# A minibinder against a Vibrio phage lytic transglycosylase

A loop phenylalanine, flanked by an arginine and a glutamate, marked this site on the target, phage membrane-bound lytic murein transglycosylase E from Vibrio.

Target sequence: MPPELVIAVITQESRFEAHAQSPKGAKGLMQLMDINSVGIDPFDVDSNVGRGTALLARLLNQYDDVRLALAAYNAGEGNVRKYGGIPPFKETQHYVSRVVAHYEQLK

Starting binder: PLFRFFRFFSSSRERRLEELLIRVLPFIFRIFEQPDEDYRPYYYPYASDGDGNPFAFLKPGPDELSEEEREKREEYLEELAERILPVLLRVL

In silico complex, binder last:
């Protein structure tokens, strides 16, 4: 997985605000939810990025498609399975488009 | 632009790190020079200094920051990239 893709995700998720917290409780650079940050401080740069990168890498290997992996990262794998692809959520479709745009500017 | 990691290294990993930093820092700086329609103030429940987001210097747009605030942003982003990129090279 290209490290530039992870930077693109960080850009969209937190704009490099290491202590970012969303109203729904997503935390840190890669906006980890509690289930994805068990056993770490989600505001620690190394731990947050390490865990978020591992999650994204697993999703990319599972779906073998960047857009599907990003949709699963944003909307959850359950929704990707339920809808058979990128869910019909405007927020998720926008997220995927924006991360891909960031990634294309980086490479 | 300052490339603090630009040194003579014999390690291929250190050279990969330097090559990534050279591409990534200009991108990060450019992101903060543009308006961002997706920008939302993050909730920061532990801010103890009163009136707002302690990362206000990370707001997008070219004209909202003093020179001092802009320097703080650049230092923060450089230090953060220097922490993030080694993690990525270790786990990827």
């Amino acid at each position: 997985m290209p490290p530039e893709l992870v930077i693109a995700v960080i850009t969209q998720e937190s704009r490099f605000e290491a202590h970012a917290q969303s109203p729904k409780g997503a935390k840190g650079l890669m906006q980890l939810m509690d289930i994805n940050s068990v056993g770490i401080d989600p505001f620690d740069v190394d731990s947050n990025v390490g865990r978020g990168t591992a999650l994204l890498a697993r999703l990319l290997n599972q779906y073998d498609d960047v857009r599907l992996a990003l949709a699963a990262y944003n909307a959850g794998e359950g929704n990707v399975r339920k809808y058979g692809g990128i869910p019909p959520f405007k927020e998720t479709q926008h997220y995927v488009s924006r991360v891909v745009a960031h990634y294309e500017q980086l490479k | 632009p300052l490339f603090r990691f630009f040194r003579f290294f014999s390690s291929s990993r250190e050279r990969r790190l330097e090559e990534l930093l050279i591409r990534v820092l200009p991108f990060i700086f450019r992101i903060f020079e543009q308006p961002d329609e997706d920008y939302r103030p993050y909730y920061y429940p532990y801010a103890s200094d009163g009136d707002g987001n302690p990362f206000a210097f990370l707001k997008p747009g070219p004209d909202e920051l003093s020179e001092e605030e802009r320097e703080k942003r650049e230092e923060y982003l450089e230090e953060l990239a220097e922490r993030i990129l080694p993690v990525l090279l270790r786990v990827l």

The 92-residue binder laid two helices against target Phe16 and the hydrophobic surface around Ile7, while its long connecting loop ran past target Arg15 and Glu17. All structures here were predicted, and each effect comes from a computed assessment of the interface, not from measurement. Each step modified the baseline, the best design up to that point.

## The connecting loop and helix 2

The first step, P45E, replaced a binder loop proline that had no steady target contact. It was predicted to be harmless, but the baseline was kept. Glutamate found no partner either, and although binder Phe55 left target Glu17, position 45 seemed tolerant.

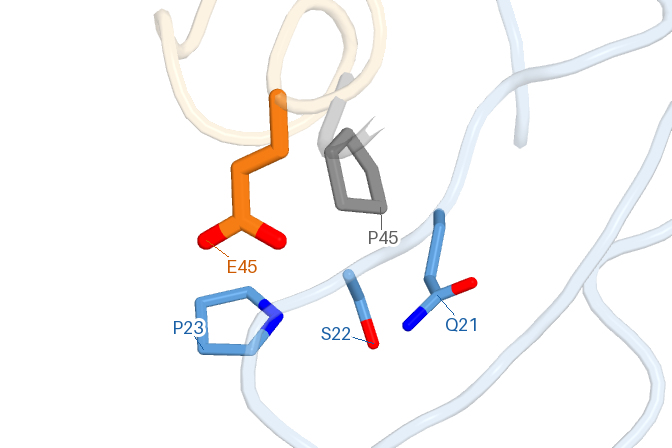
P45E near target Gln21, Ser22 and Pro23, with the old side chain gray, the new one orange and target residues blue. Throughout, dashed lines are the polar contacts of just the one model drawn; a bond that most other predictions lack is treated as absent in the text.

L58A shortened a loop leucine that lay against target Glu17. The result was a predicted loss. Alanine made no lasting contact, and binder Phe32 came off target Phe16, suggesting that leucine also supported nearby packing.

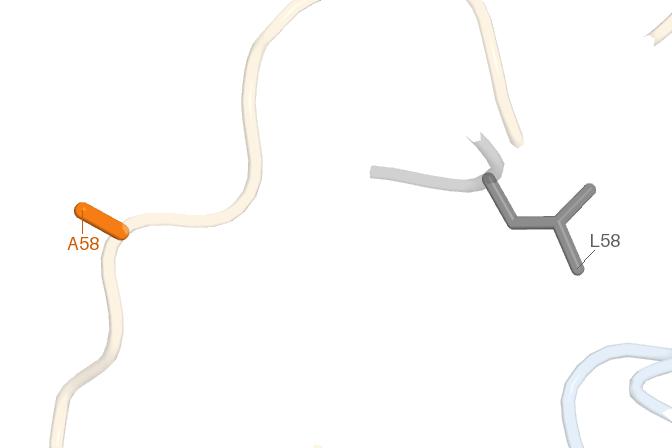
L58A, with no target residue near enough to be drawn.

L58D put an acid in place of the same leucine beside target Glu17, and gave a poorer predicted binder. The contact with Glu17 disappeared, Phe32 again left target Phe16, and the loop's contacts shifted toward target His19 and Pro23. Charge repulsion was possible, but lost leucine packing would explain both this result and alanine's.

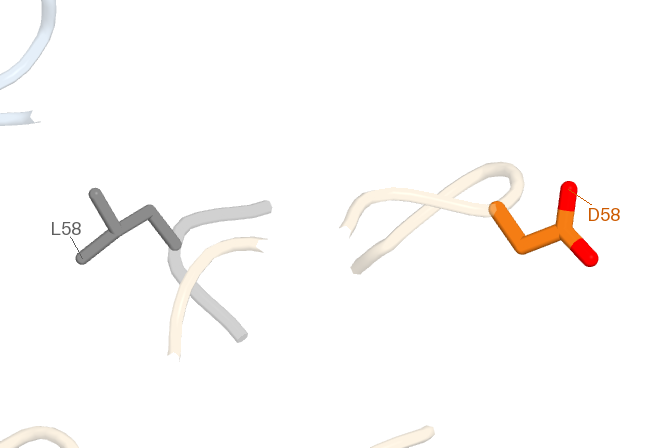
L58D, with no target residue within drawing range.

L58M was paired with L80H, replacing both the leucine on target Glu17 and a helix 2 leucine nestled against target Phe16, Leu29 and Val45. The predicted loss was large. Neither new residue held a contact, and the binder shifted. Polar histidine probably suited that hydrophobic patch badly, though the substitutions were not separated.

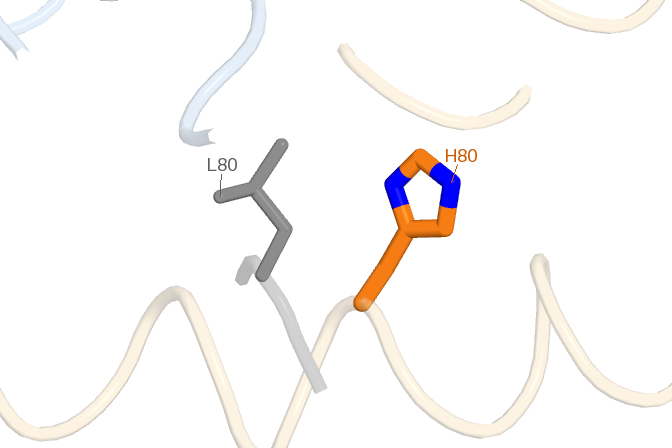
L80H, with no target residue close enough to show.

## Helix 1 and the loop along the target's Glu13 to Pro23

R23K and Y43L came together. Binder Arg23 had formed a salt bridge with target Glu4, and Tyr43 a backbone-to-backbone hydrogen bond with target Gln21. This design was more likely to bind, by the model, and became the baseline. Lysine kept the salt bridge, while leucine only brushed target Glu13, Glu17 and Ala20. The contacts did not explain the gain, and neither substitution could be credited alone.

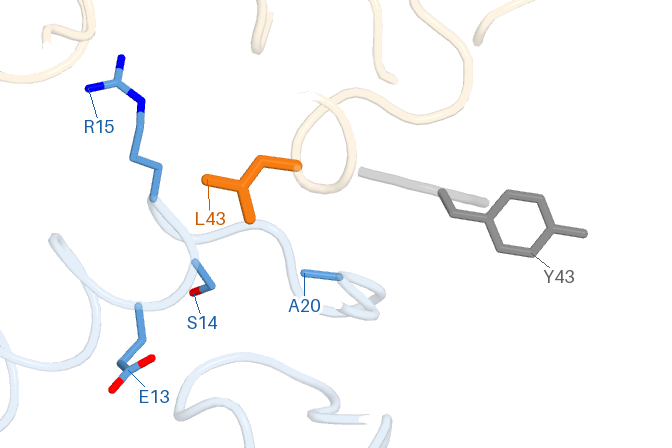
Y43L beside target Glu13, Ser14, Arg15 and Ala20.

F27M with L43E altered that lightly engaged leucine and a helix 1 phenylalanine lodged among target Ile7, Thr11, His102, Gln105 and Leu106. The pair was predicted to be very harmful. Methionine retained only Leu106, glutamate grazed target Gln21, and helix 2 lost some packing. A flexible chain probably could not fill the ring's space, though glutamate may have contributed.

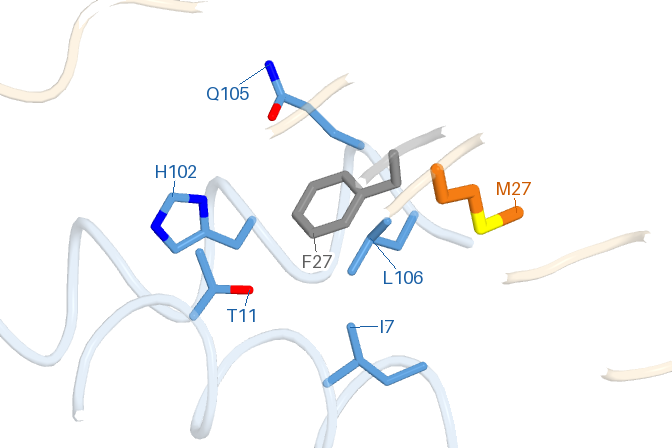
F27M among target Ile7, Thr11, His102, Gln105 and Leu106.

Y42D and Y44E made two loop tyrosines acidic. Tyr42 had rested on target Gln21, Ser22 and Pro23, whereas Tyr44 had no stable partner. Predicted binding was essentially unchanged, and the baseline stayed. Asp42 still met Pro23, and Glu44 made a backbone hydrogen bond with Gln21, perhaps offsetting the lost packing.

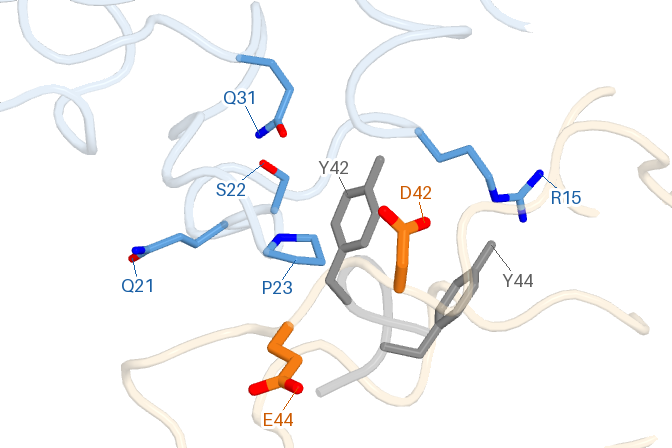
Y42D and Y44E near target Arg15, Gln21, Ser22, Pro23 and Gln31.

I31R replaced a helix 1 isoleucine that touched target Thr11 and hydrogen-bonded through its backbone to target Arg15. The variant was far less likely to bind, by the model. It had no reliable placement, so new contacts could not be read. A long cation plausibly fitted poorly in a compact site beside another arginine.

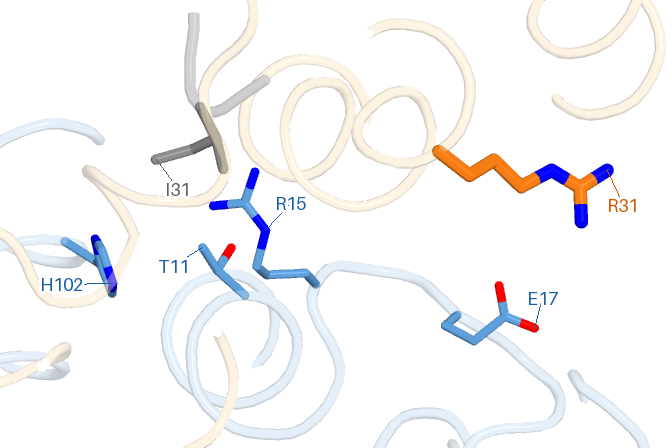
I31R laid onto the earlier pose, near target Thr11, Arg15, Glu17 and His102.

L20F enlarged a helix 1 leucine resting on target Pro3 and Glu4. A large predicted loss followed. Phenylalanine met the same residues, but the binder moved, pulling Val24 off target Ile7 and Ile31 off target Thr11. The ring may have been too bulky to let the helix seat.

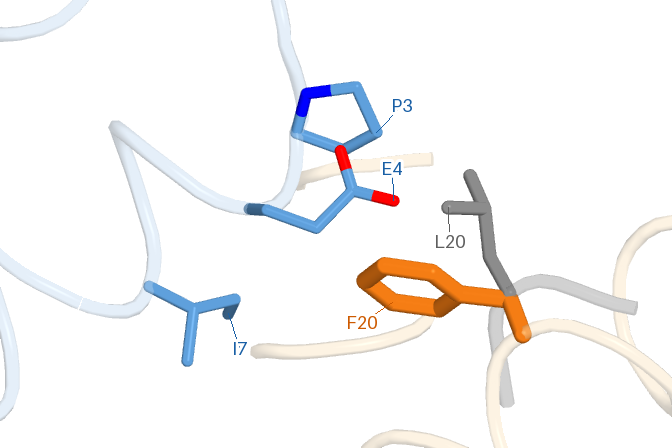
L20F against target Pro3, Glu4 and Ile7.

P60E removed a loop proline that only skimmed target Arg15. It made a much poorer predicted binder. Glutamate formed no steady contact, even with that arginine; the pose changed, and binder Asp36 and Asp38 lost contacts with target Arg15 and Gln12, respectively. Proline's rigidity may have been holding the loop in shape.

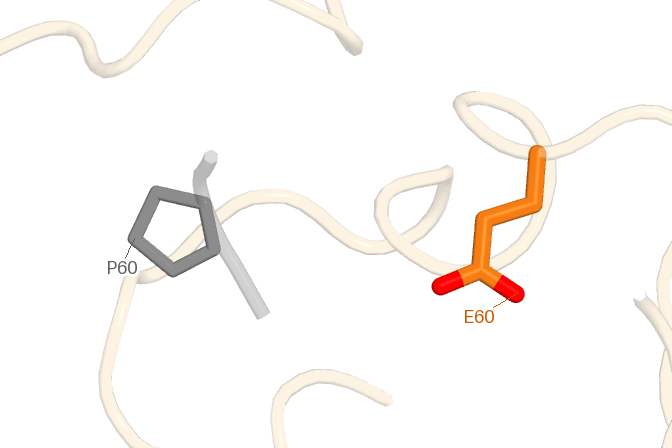
P60E, with no target residue near enough to appear.

F27Q and R30N put amides in place of the phenylalanine between target Ile7 and Leu106 and an arginine lightly touching target Gln105. The model indicated a severe loss. Gln27 made only glancing contact with target His102, Gln105 and Leu106, Asn30 made none that lasted, and the binder shifted. As with methionine, the missing ring was the likeliest cause, though again it was not isolated.

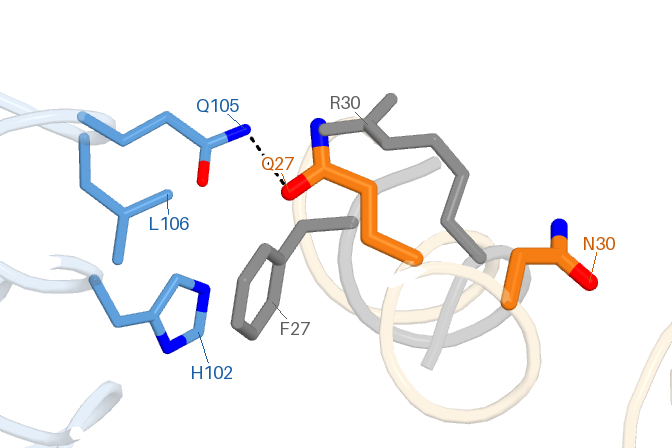
F27Q and R30N near target His102, Gln105 and Leu106.

K23I with L58R exchanged the lysine paired with target Glu4 and the leucine lying on target Glu17. Together they were predicted to be harmful. Isoleucine lost the salt bridge and just reached target Leu106, while arginine did not engage Glu17 despite its opposite charge. Either lost contact could have been responsible.

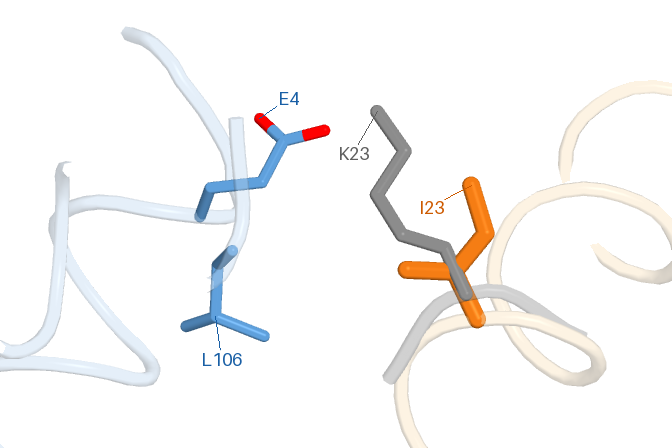
K23I near target Glu4 and Leu106.

## Around the target's Arg15, Phe16 and Glu17

F55H changed a loop phenylalanine that was in faint contact with target His19. This brought a predicted gain and was carried into the baseline. Histidine lay against target Glu17 and hydrogen-bonded to it, and binder Pro45 also settled on that glutamate. A ring able to donate a hydrogen bond probably suited the carboxylate better than a purely hydrophobic one.

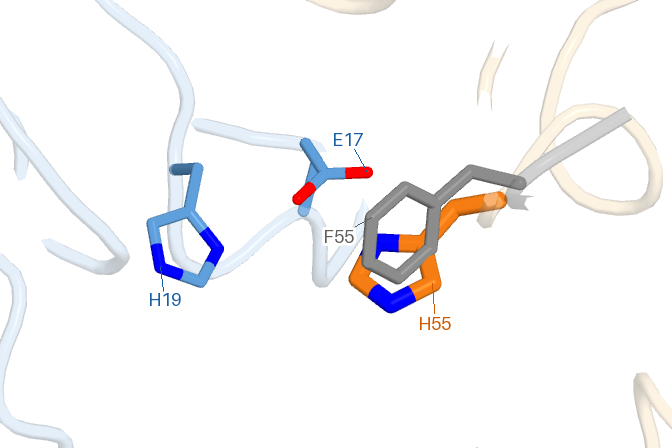
F55H beside target Glu17 and His19.

Y76L and I84T both fell in helix 2. Tyr76 had hydrogen-bonded to the backbone of target Phe16 and Ala18, and Ile84 had filled space among target Ile10, Leu29 and Val49. The design was much less likely to bind, by the model. Leu76 had no steady contact, and Thr84 met target Phe16 instead in a displaced pose. Losing the hydroxyl anchor, the hydrophobic bulk or both could have unseated the helix.

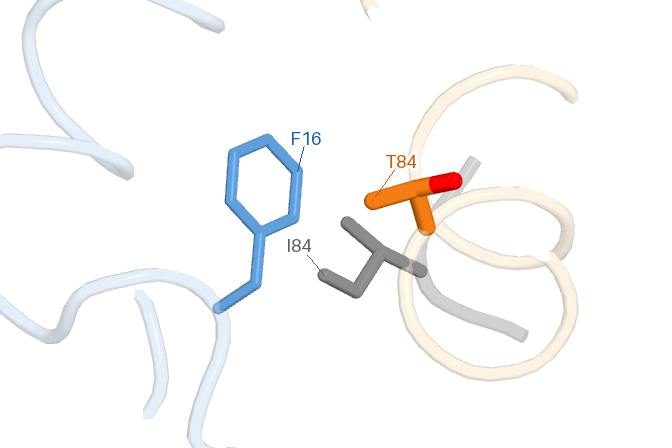
I84T next to target Phe16.

Y44I replaced a loop tyrosine that, in this baseline, hydrogen-bonded to target Arg15. The outcome was a predicted loss. Isoleucine merely grazed target His19, and binder Asp38 and Arg40 lost their hydrogen bonds to target Gln12. Since glutamate had been tolerated here earlier, alongside Y42D, the position may have needed polarity more than tyrosine itself.

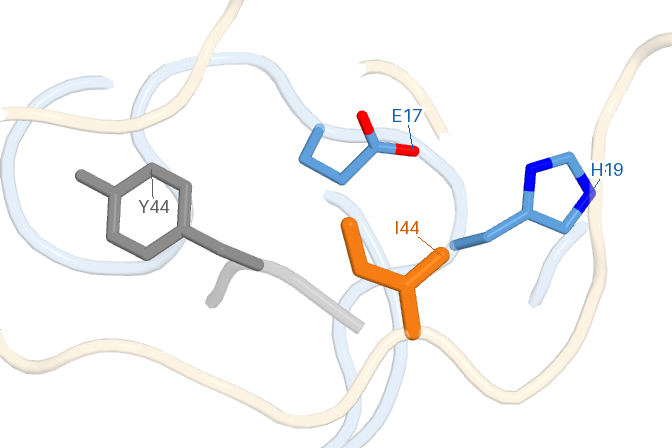
Y44I near target Glu17 and His19.

F32Y added a hydroxyl to the helix 1 ring lying on target Arg15. Small as it was, the substitution was predicted to be very harmful. Tyrosine kept only weak contact with target Arg15 and Glu17, and binder Asp38 lost its hydrogen bonds to target Gln12 and, through its side chain, His94. The hydroxyl may have lacked room, displacing the ring and the adjoining loop.

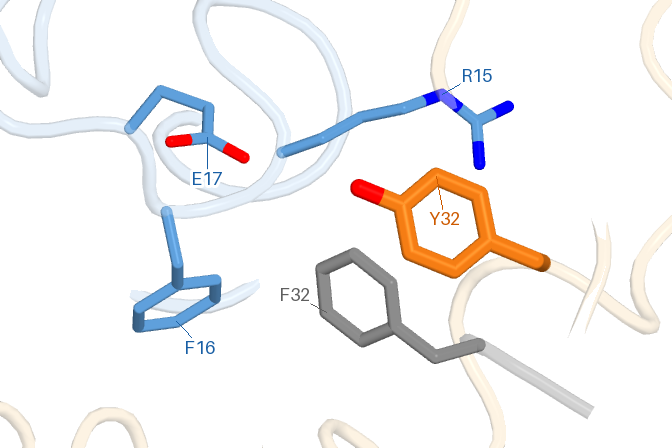
F32Y beside target Arg15, Phe16 and Glu17.

## The whole interface

The best design carried R23K, Y43L and F55H. It was a far better predicted binder than the starting one, with a confidently modelled interface.

Final binder: PLFRFFRFFSSSRERRLEELLIKVLPFIFRIFEQPDEDYRPYLYPYASDGDGNPHAFLKPGPDELSEEEREKREEYLEELAERILPVLLRVL

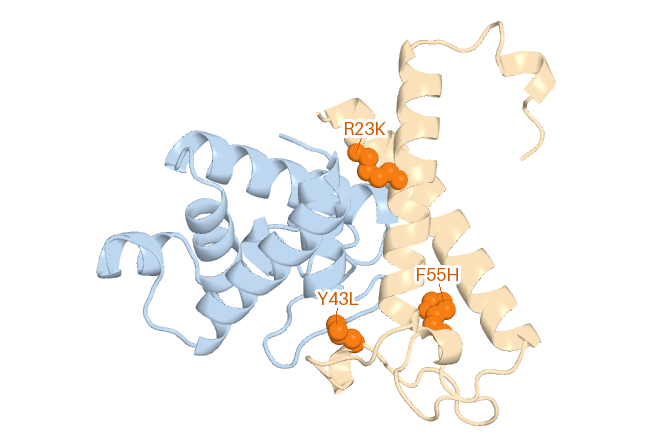
The final complex, with the target pale blue, the binder pale orange and side chains that differ from the start as orange spheres.

The predictions favored a closely fitted hydrophobic core. Binder Leu20 and Ile31 covered target Pro3 and Thr11, Phe27 spanned target Ile7 to Leu106, and Phe32 lay on target Arg15. On helix 2, Leu80 and Ile84 covered target Phe16, Leu29 and Val49, though they, like Phe27, were only changed in paired substitutions.

Around that core, the favored design had a positive side chain at binder position 23 for target Glu4, histidine at 55 and leucine at 58 for target Glu17, a polar residue at 44 near target Arg15, and Tyr76 bonded to the target backbone. Proline at 60 was preferred despite little direct contact. The predictions argued against extra bulk at 20 or 32, smaller or polar replacements in the core, and charges introduced at 31, 58 or 60, even where an opposite charge lay nearby on the target.